# Side-chain chemistry of a minibinder against a DUF5082 domain-containing protein

The helical site on this DUF5082 domain-containing protein posed a mixed chemical problem: a binder had to cover a strip of aliphatic and aromatic side chains while accommodating the charged residues along it. Burying nonpolar surface is generally favorable, whereas taking a charge out of water is costly unless it finds a partner. All structures and outcomes described here were model predictions, and none came from an experiment.

Target sequence: MSEVSNLRSQIAQVDQKVQSLRSALTKVQGVDLKIDDVMEGYEKLHVFGTKYDEQRLQESKVIVEGKEDLDKTYKQATMDAISAEIMRLEAERRSLDTQLTNAIAREEYEKIDKKKSRR

Starting minibinder, 70 residues: MSKEEQYKIQKDVIEAIKKIAKELSARVMAAIAKKLLKKFEEMDKELPSEKSKELIEELKKLLEKFKKEA

Modelled complex:
């Protein structure tokens, strides 16, 4: 297989990986983390006017906040990792572009040389 | 009670990691797992438990698996 054909195939593969990662990034950004907002609401409706009720409400708030913090950490870690890999692949793509330009130039030079020697 | 709820939340994250690992490269998954391991260790420092330490060890095993595959 020619160097040009091989490089074009590699570039296409990198572009496909970037497209897949950008789609995954959009999915992570659009994830609905609505877990337990309804649960907190129900607890507030059933908890009125006692010291034990206030303590239970405060414990539920701490659990919800801890869950939200972990979900936020997971979402941010995932987005950062996907973005970093996209950046790495885009750098690889730029390197492949340079290699492709050089390979095309070498093929054109060899064509010119072959025409000269046939004459 | 809080330990039980913390365990469920951490386990849900581990299951999410296993599910998303099927769609992402090992390099990406290692980066995700590494950051989450730091968070799990911080959570265990604030509220230590056997169950939390079990999940930390599970996440360490996942991280090593992803590193080998990267």
């Amino acid at each position: 297989m020619s160097e040009v054909s091989n490089l074009r195939s590699q570039i296409a593969q990198v572009d496909q990986k970037v497209q897949s990662l950008r789609s995954a990034l959009t999915k992570v950004q659009g994830v609905d983390l609505k877990i337990d907002d309804v649960m907190e609401g129900y607890e507030k409706l059933h908890v009125f006017g006692t010291k034990y009720d206030e303590q239970r409400l405060q414990e539920s708030k701490v659990i919800v906040e801890g869950k939200e913090d972990l979900d936020k950490t997971y979402k941010q870690a995932t987005m950062d990792a996907i973005s970093a890999e996209i950046m790495r692949l885009e750098a690889e793509r730029r390197s492949l572009d340079t290699q492709l330009t050089n390979a095309i130039a070498r093929e054109e030079y060899e064509k010119i040389d072959k025409k000269k020697s046939r004459r | 009670m809080s330990k039980e709820e913390q365990y469920k939340i951490q386990k849900d994250v581990i299951e999410a990691i296993k599910k998303i690992a099927k769609e992402l490269s090992a390099r990406v998954m290692a980066a995700i797992a590494k950051k989450l391991l730091k968070k799990f260790e911080e959570m265990d420092k604030e509220l230590p438990s056997e169950k939390s330490k079990e999940l930390i060890e599970e996440l360490k095993k996942l991280l090593e698996k992803f590193k080998k595959e990267a």

The binder faced the site mainly with its first two helices and the loop between them. Each mutant was made from, and compared with, the working design, meaning the best sequence up to that point.

## p.Ala16Ile and p.Ile32Met

Binder Ala16, in helix 1, lay against target Tyr74, while Ile32, in helix 2, met target Thr78 and Ala81. With both replaced, predicted binding was weaker. The mutant had no reliable placement on the target. Either larger side chain may have crowded the interface, but their effects could not be separated.

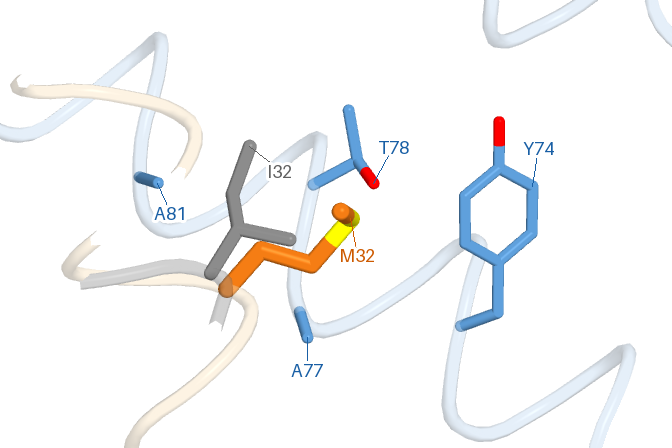
The p.Ile32Met mutation, with the old side chain in gray, the new one in orange, and target Tyr74, Ala77, Thr78 and Ala81 in blue. These views use one predicted model apiece and draw its polar contacts as dashes; some don't hold up in repeat predictions, and the text doesn't count them.

## p.Lys35Glu and p.Lys39Ser

Both helix 2 lysines formed salt bridges, Lys35 with target Asp80 and Lys39 with target Asp69, and they touched target Ala77 and Thr73, respectively. Predicted affinity fell when they were mutated together. The bound arrangement became uncertain, plausibly because two positive charges had been removed and a negative one added opposite the aspartates.

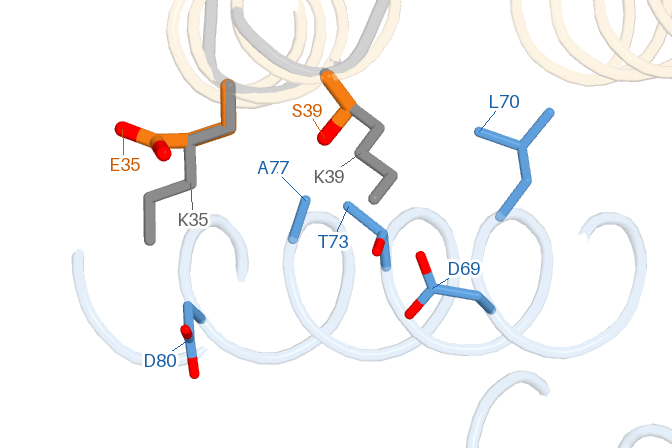
The p.Lys39Ser and p.Lys35Glu mutations, laid onto the earlier design's pose, with target Asp69, Leu70, Thr73, Ala77 and Asp80.

## p.Lys39Tyr and p.Met43Trp

Aromatic rings replaced binder Lys39, the partner of target Asp69 and Thr73, and Met43, which rested on target Leu70 one turn further along helix 2. The pair was predicted to be deleterious, and no dependable complex emerged. Lost charge pairing, added bulk or both could have been responsible.

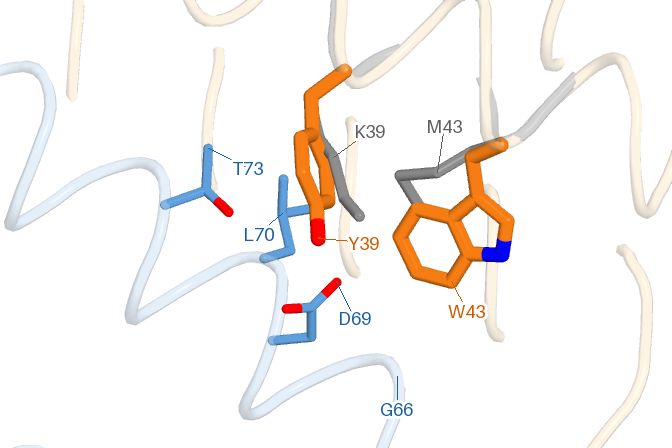
The p.Lys39Tyr and p.Met43Trp mutations, superposed on the earlier design's pose, with target Gly66, Asp69, Leu70 and Thr73.

## p.Leu24Trp

Leu24, in the binder's connecting loop, contacted target Ile82. Tryptophan here made predicted binding weaker. Its contacts could not be assigned with confidence, although the rigid double ring may have been harder to accommodate than leucine.

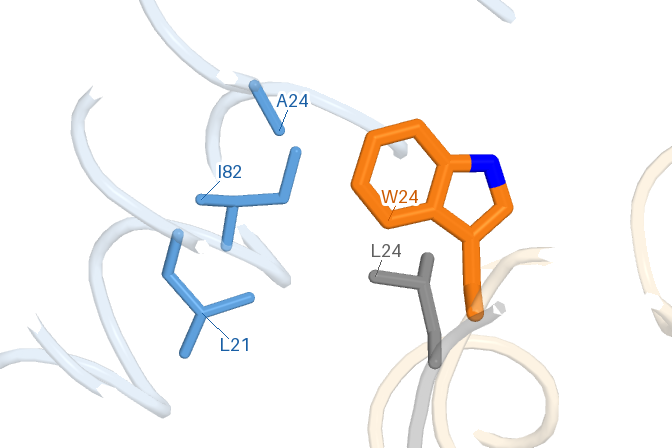
The p.Leu24Trp mutation with target Leu21, Ala24 and Ile82.

## p.Leu36His

From the middle of helix 2, binder Leu36 reached target Thr73 and Tyr74. Predicted affinity fell with histidine, and the binder's position was left in doubt. A flat, polar imidazole probably suited this spot less well than an aliphatic group, since its nitrogens need hydrogen-bond partners when buried.

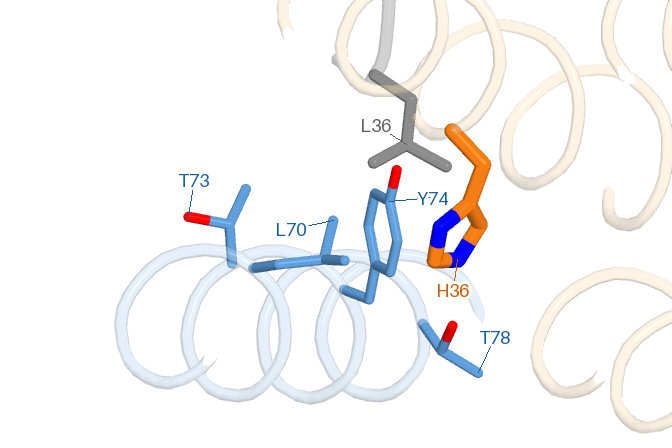
The p.Leu36His mutation with target Leu70, Thr73, Tyr74 and Thr78.

## p.Arg27Glu and p.Phe40Val

In helix 2, binder Arg27 formed a salt bridge with target Glu85 and lay against target Arg88 despite their like charges, while Phe40 covered target Leu70. This mutant had weaker predicted binding and no well-defined bound structure. Glutamate might have complemented Arg88 but would have repelled Glu85, and valine offered Leu70 less surface. Neither effect was isolated.

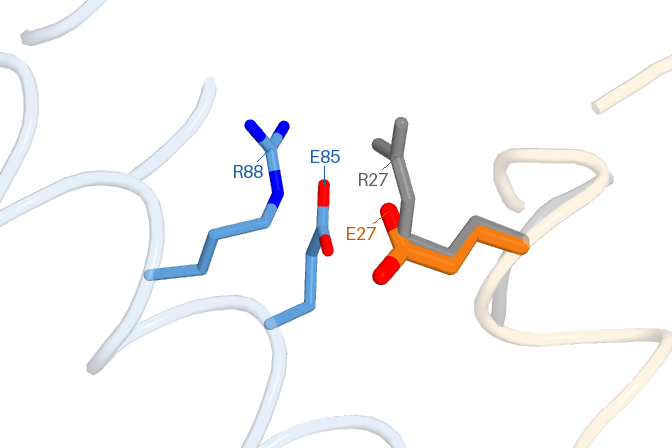
The p.Arg27Glu mutation, laid onto the earlier design's pose, with target Glu85 and Arg88.

## p.Ala16Ile and p.Ala31Ile

Two binder alanines were enlarged: Ala16, beside target Tyr74, and Ala31 in helix 2, which only grazed target Ala81. Together the mutations were predicted to be deleterious, with no trustworthy docking arrangement. Both mutants containing Ile16 had fared worse, suggesting limited room there, but each also carried a second mutation.

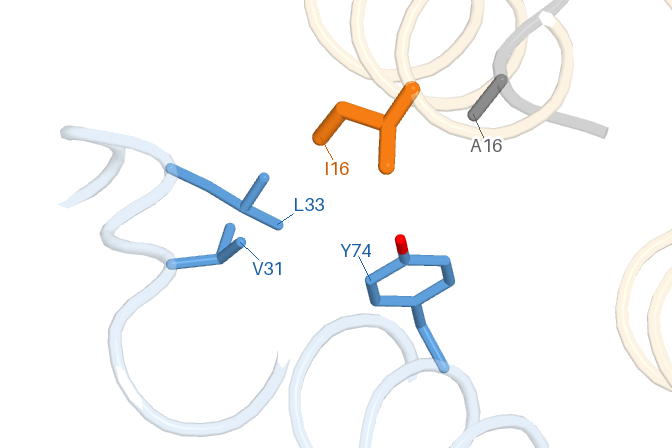
The p.Ala16Ile mutation with target Val31, Leu33 and Tyr74.

## p.Lys35Gln

Binder Lys35, which touched target Ala77 and paired with Asp80, became an uncharged glutamine. The mutation was predicted to be neutral and was not retained. Gln35 kept the Ala77 contact without the salt bridge, and binder Ala31 settled against target Ala81. The charge pair apparently contributed little, or the extra packing offset its loss.

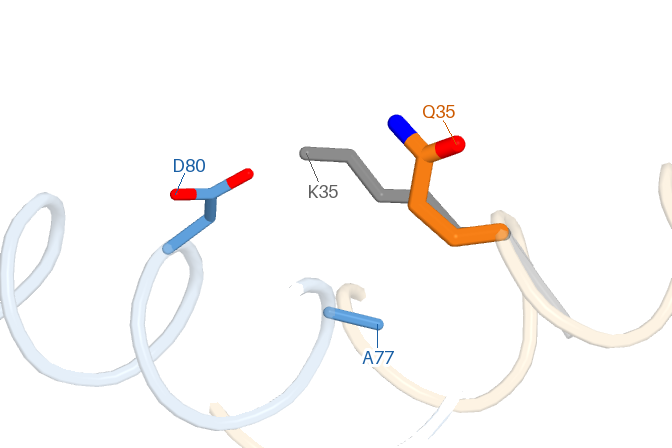
The p.Lys35Gln mutation with target Ala77 and Asp80.

## p.Lys39Tyr

Tyrosine again replaced binder Lys39 opposite target Asp69 and Thr73, this time with Met43 intact. Predicted affinity fell, and the mutant could not be placed reliably. Tyrosine alone was therefore enough to do harm, probably because it could not form the salt bridge. The starting sequence remained the working design.

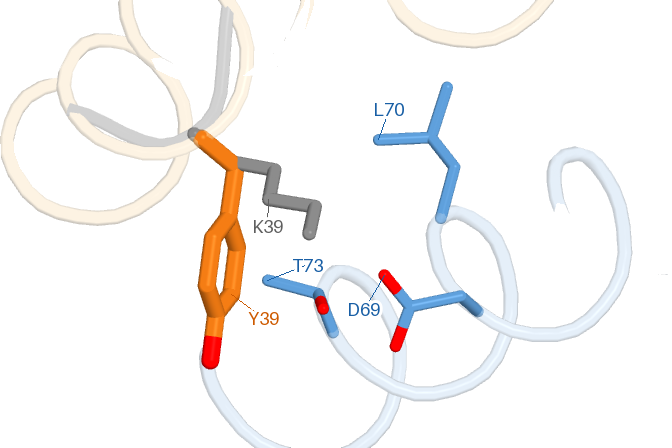
The p.Lys39Tyr mutation, superposed on the earlier design's pose, with target Asp69, Leu70 and Thr73.

## p.Ile9Val and p.Leu36Ile

Binder Ile9, in helix 1, contacted target Lys67 and Leu70, and Leu36 met target Thr73 and Tyr74. Predicted binding was stronger with these two conservative mutations, and the mutant became the working design. Val9 and Ile36 touched the same residues as their predecessors, so the contacts did not explain the gain. A subtle improvement in fit was possible at either position.

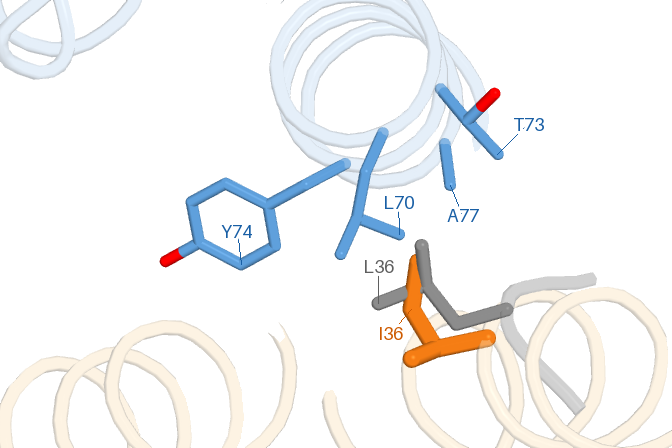
The p.Leu36Ile mutation with target Leu70, Thr73, Tyr74 and Ala77.

## p.Val9Ala

The binder's new Val9, still against target Lys67 and Leu70, was shortened to alanine. Predicted affinity rose sharply, and the mutation was carried forward. Ala9 lost the Lys67 contact and only brushed Leu70, so the gain came with less direct contact at this position. A small side chain may have let the helices seat more comfortably, and alanine's high helix propensity may also have steadied helix 1.

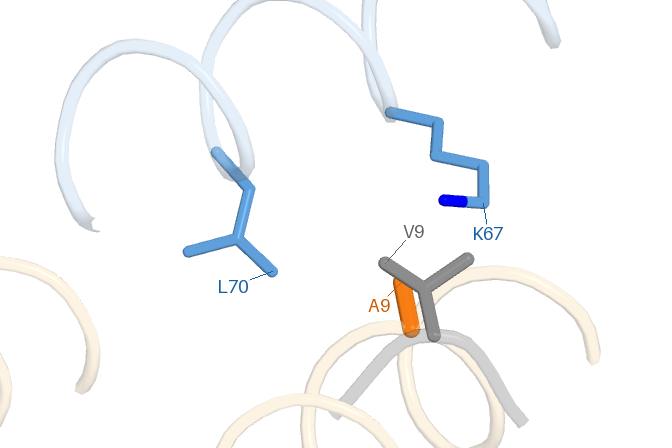
The p.Val9Ala mutation with target Lys67 and Leu70.

## p.Val13Ile and p.Ile20Met

In helix 1 of the working design, Val13 touched target Leu70 and Tyr74, while Ile20 lay just within reach of target Tyr74 and Thr78. Predicted binding was essentially unchanged by the pair, which was not kept. Ile13 preserved the same partners and Met20 made fuller contact with Tyr74 and Thr78. The cost of ordering a flexible methionine may have cancelled the extra packing.

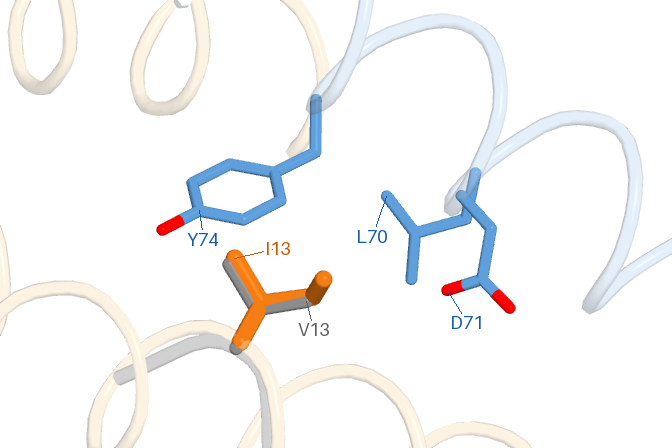
The p.Val13Ile mutation with target Leu70, Asp71 and Tyr74.

## p.Arg27Phe

Phenylalanine replaced binder Arg27, which paired with target Glu85 and ran alongside Arg88. The mutation was predicted to be strongly deleterious, leaving no credible bound geometry. Relief of the repulsion from Arg88 apparently did not repay the loss of the Glu85 salt bridge, a reading that also fitted the earlier mutant containing Glu27.

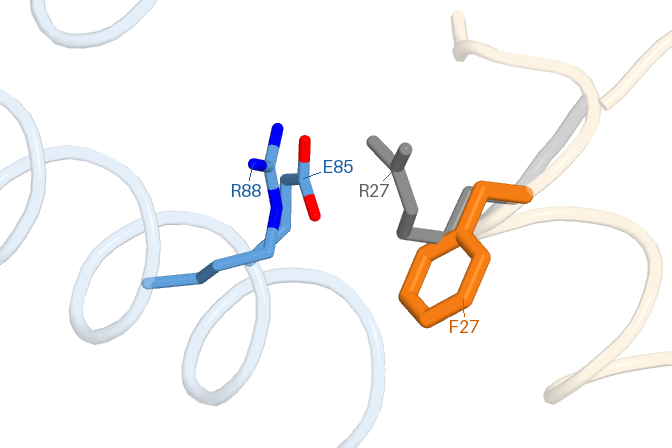
The p.Arg27Phe mutation, laid onto the earlier design's pose, with target Glu85 and Arg88.

## p.Leu24Tyr

The binder's loop residue Leu24, whose partner was target Ile82, became tyrosine. Predicted affinity held about level, and leucine stayed in the working design. Tyr24 kept the Ile82 contact and also reached target Leu21 and Ala24. A single ring seemed to fit, although its wider reach brought no net advantage.

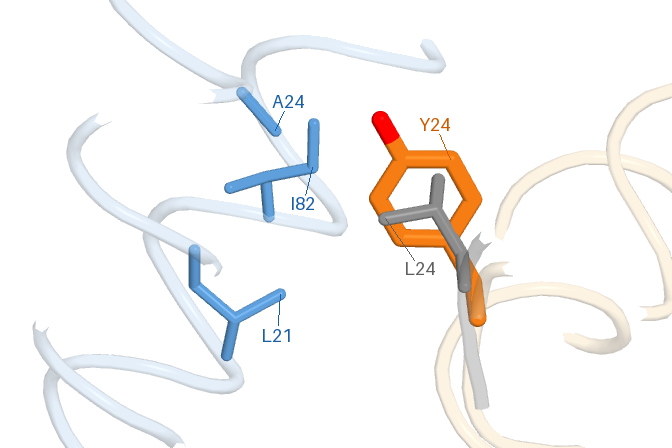
The p.Leu24Tyr mutation with target Leu21, Ala24 and Ile82.

## p.Leu24Trp in the Ala9, Ile36 background

Binder Leu24, next to target Ile82, was changed to tryptophan in the updated working design. Predicted binding was much weaker. This time the contacts could be read: Trp24 touched target Ala24, Thr78 and Ile82, which did not in itself explain the loss. Since tyrosine was tolerated and tryptophan was unfavorable in both backgrounds, the larger indole may have strained the loop or displaced neighboring contacts.

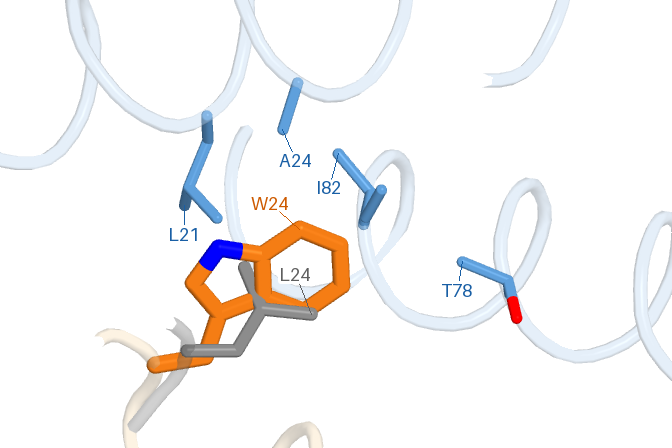
The p.Leu24Trp mutation with target Leu21, Ala24, Thr78 and Ile82.

## p.Ile36Trp

Binder Ile36 sat against target Thr73 and Tyr74 near the center of the interface. With tryptophan in its place, predicted affinity fell steeply and the complex was poorly defined. The indole was probably too large for the space. Taken with the histidine result, this pointed to a preference for medium-sized aliphatic side chains.

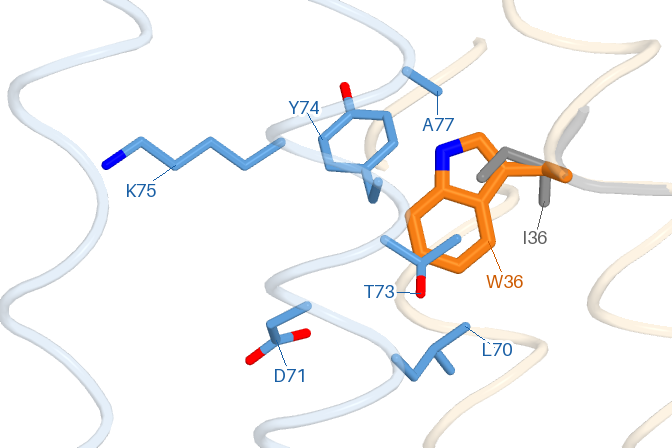
The p.Ile36Trp mutation, superposed on the earlier design's pose, with target Leu70, Asp71, Thr73, Tyr74, Lys75 and Ala77.

## p.Lys39Asn

Asparagine replaced binder Lys39, which bridged to target Asp69 and leaned on Thr73. Much weaker predicted binding followed, with no reliable orientation on the target. Asparagine is polar but short and uncharged, so this result and the tyrosine mutant together suggested that lysine's charge and reach were what mattered.

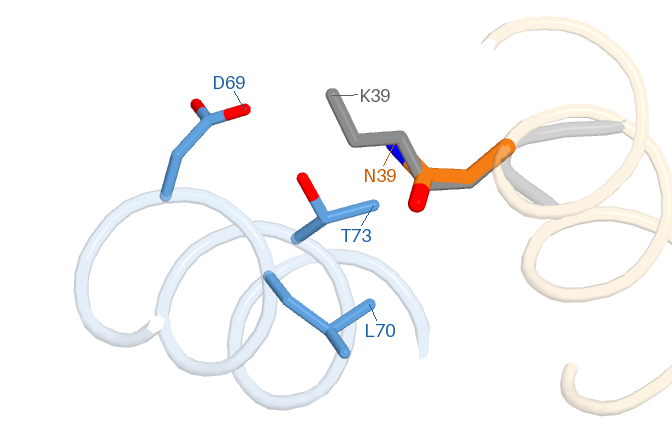
The p.Lys39Asn mutation, laid onto the earlier design's pose, with target Asp69, Leu70 and Thr73.

## p.Ser25Pro

Ser25, in the binder loop leading into helix 2, made only marginal contact with target Glu85. Proline was predicted to be beneficial and entered the working design. Pro25 rested on target Leu21, while binder Ile20 gained contact with target Tyr74 and binder Val28 with target Ile82. The ring probably supplied nonpolar surface and restricted the loop in a way that helped seat both helices.

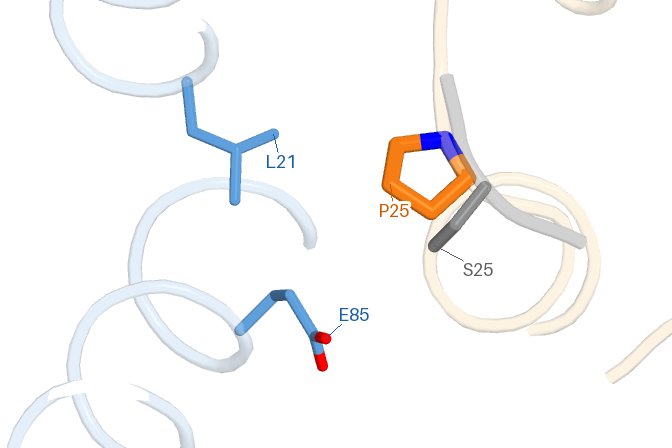
The p.Ser25Pro mutation with target Leu21 and Glu85.

## The combined design: p.Ile9Ala, p.Ser25Pro and p.Leu36Ile

The best design overall carried Ala9, Pro25 and Ile36. Its predicted binding was much stronger than that of the starting sequence, and its interface was modelled with confidence.

Final sequence: MSKEEQYKAQKDVIEAIKKIAKELPARVMAAIAKKILKKFEEMDKELPSEKSKELIEELKKLLEKFKKEA

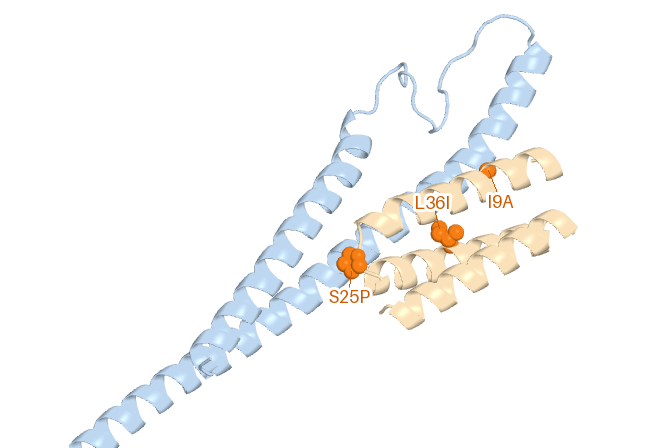
The whole final complex, with the target in pale blue, the binder in pale orange and the side chains that differ from the start as orange spheres.

## What the predictions favored in a binder

The favored interface had a nonpolar center. Binder Val13, Phe40 and Met43 covered target Leu70, and binder Val13, Ala16, Ile17, Ile20, Ile32 and Ile36 surrounded target Tyr74. Binder Val28 and Ile32 extended this surface over target Thr78, Ala81 and Ile82. Most of these positions were never mutated alone, so their individual requirements remained open.

Two positive charges flanked that center: binder Arg27 opposite target Glu85, and binder Lys39 opposite target Asp69. Every mutant lacking either had weaker predicted binding. Binder position 35 was more permissive and accepted glutamine.

Elsewhere on the binder, the predictions favored a small alanine at position 9, proline at 25, a medium-sized aliphatic residue at 36, and leucine or tyrosine at 24. They argued against tryptophan at 24 or 36, histidine at 36 and, less certainly, isoleucine at 16. Additional contact alone did not reliably raise predicted affinity, and the best results came from compact side chains with the salt bridges to target Asp69 and Glu85 preserved.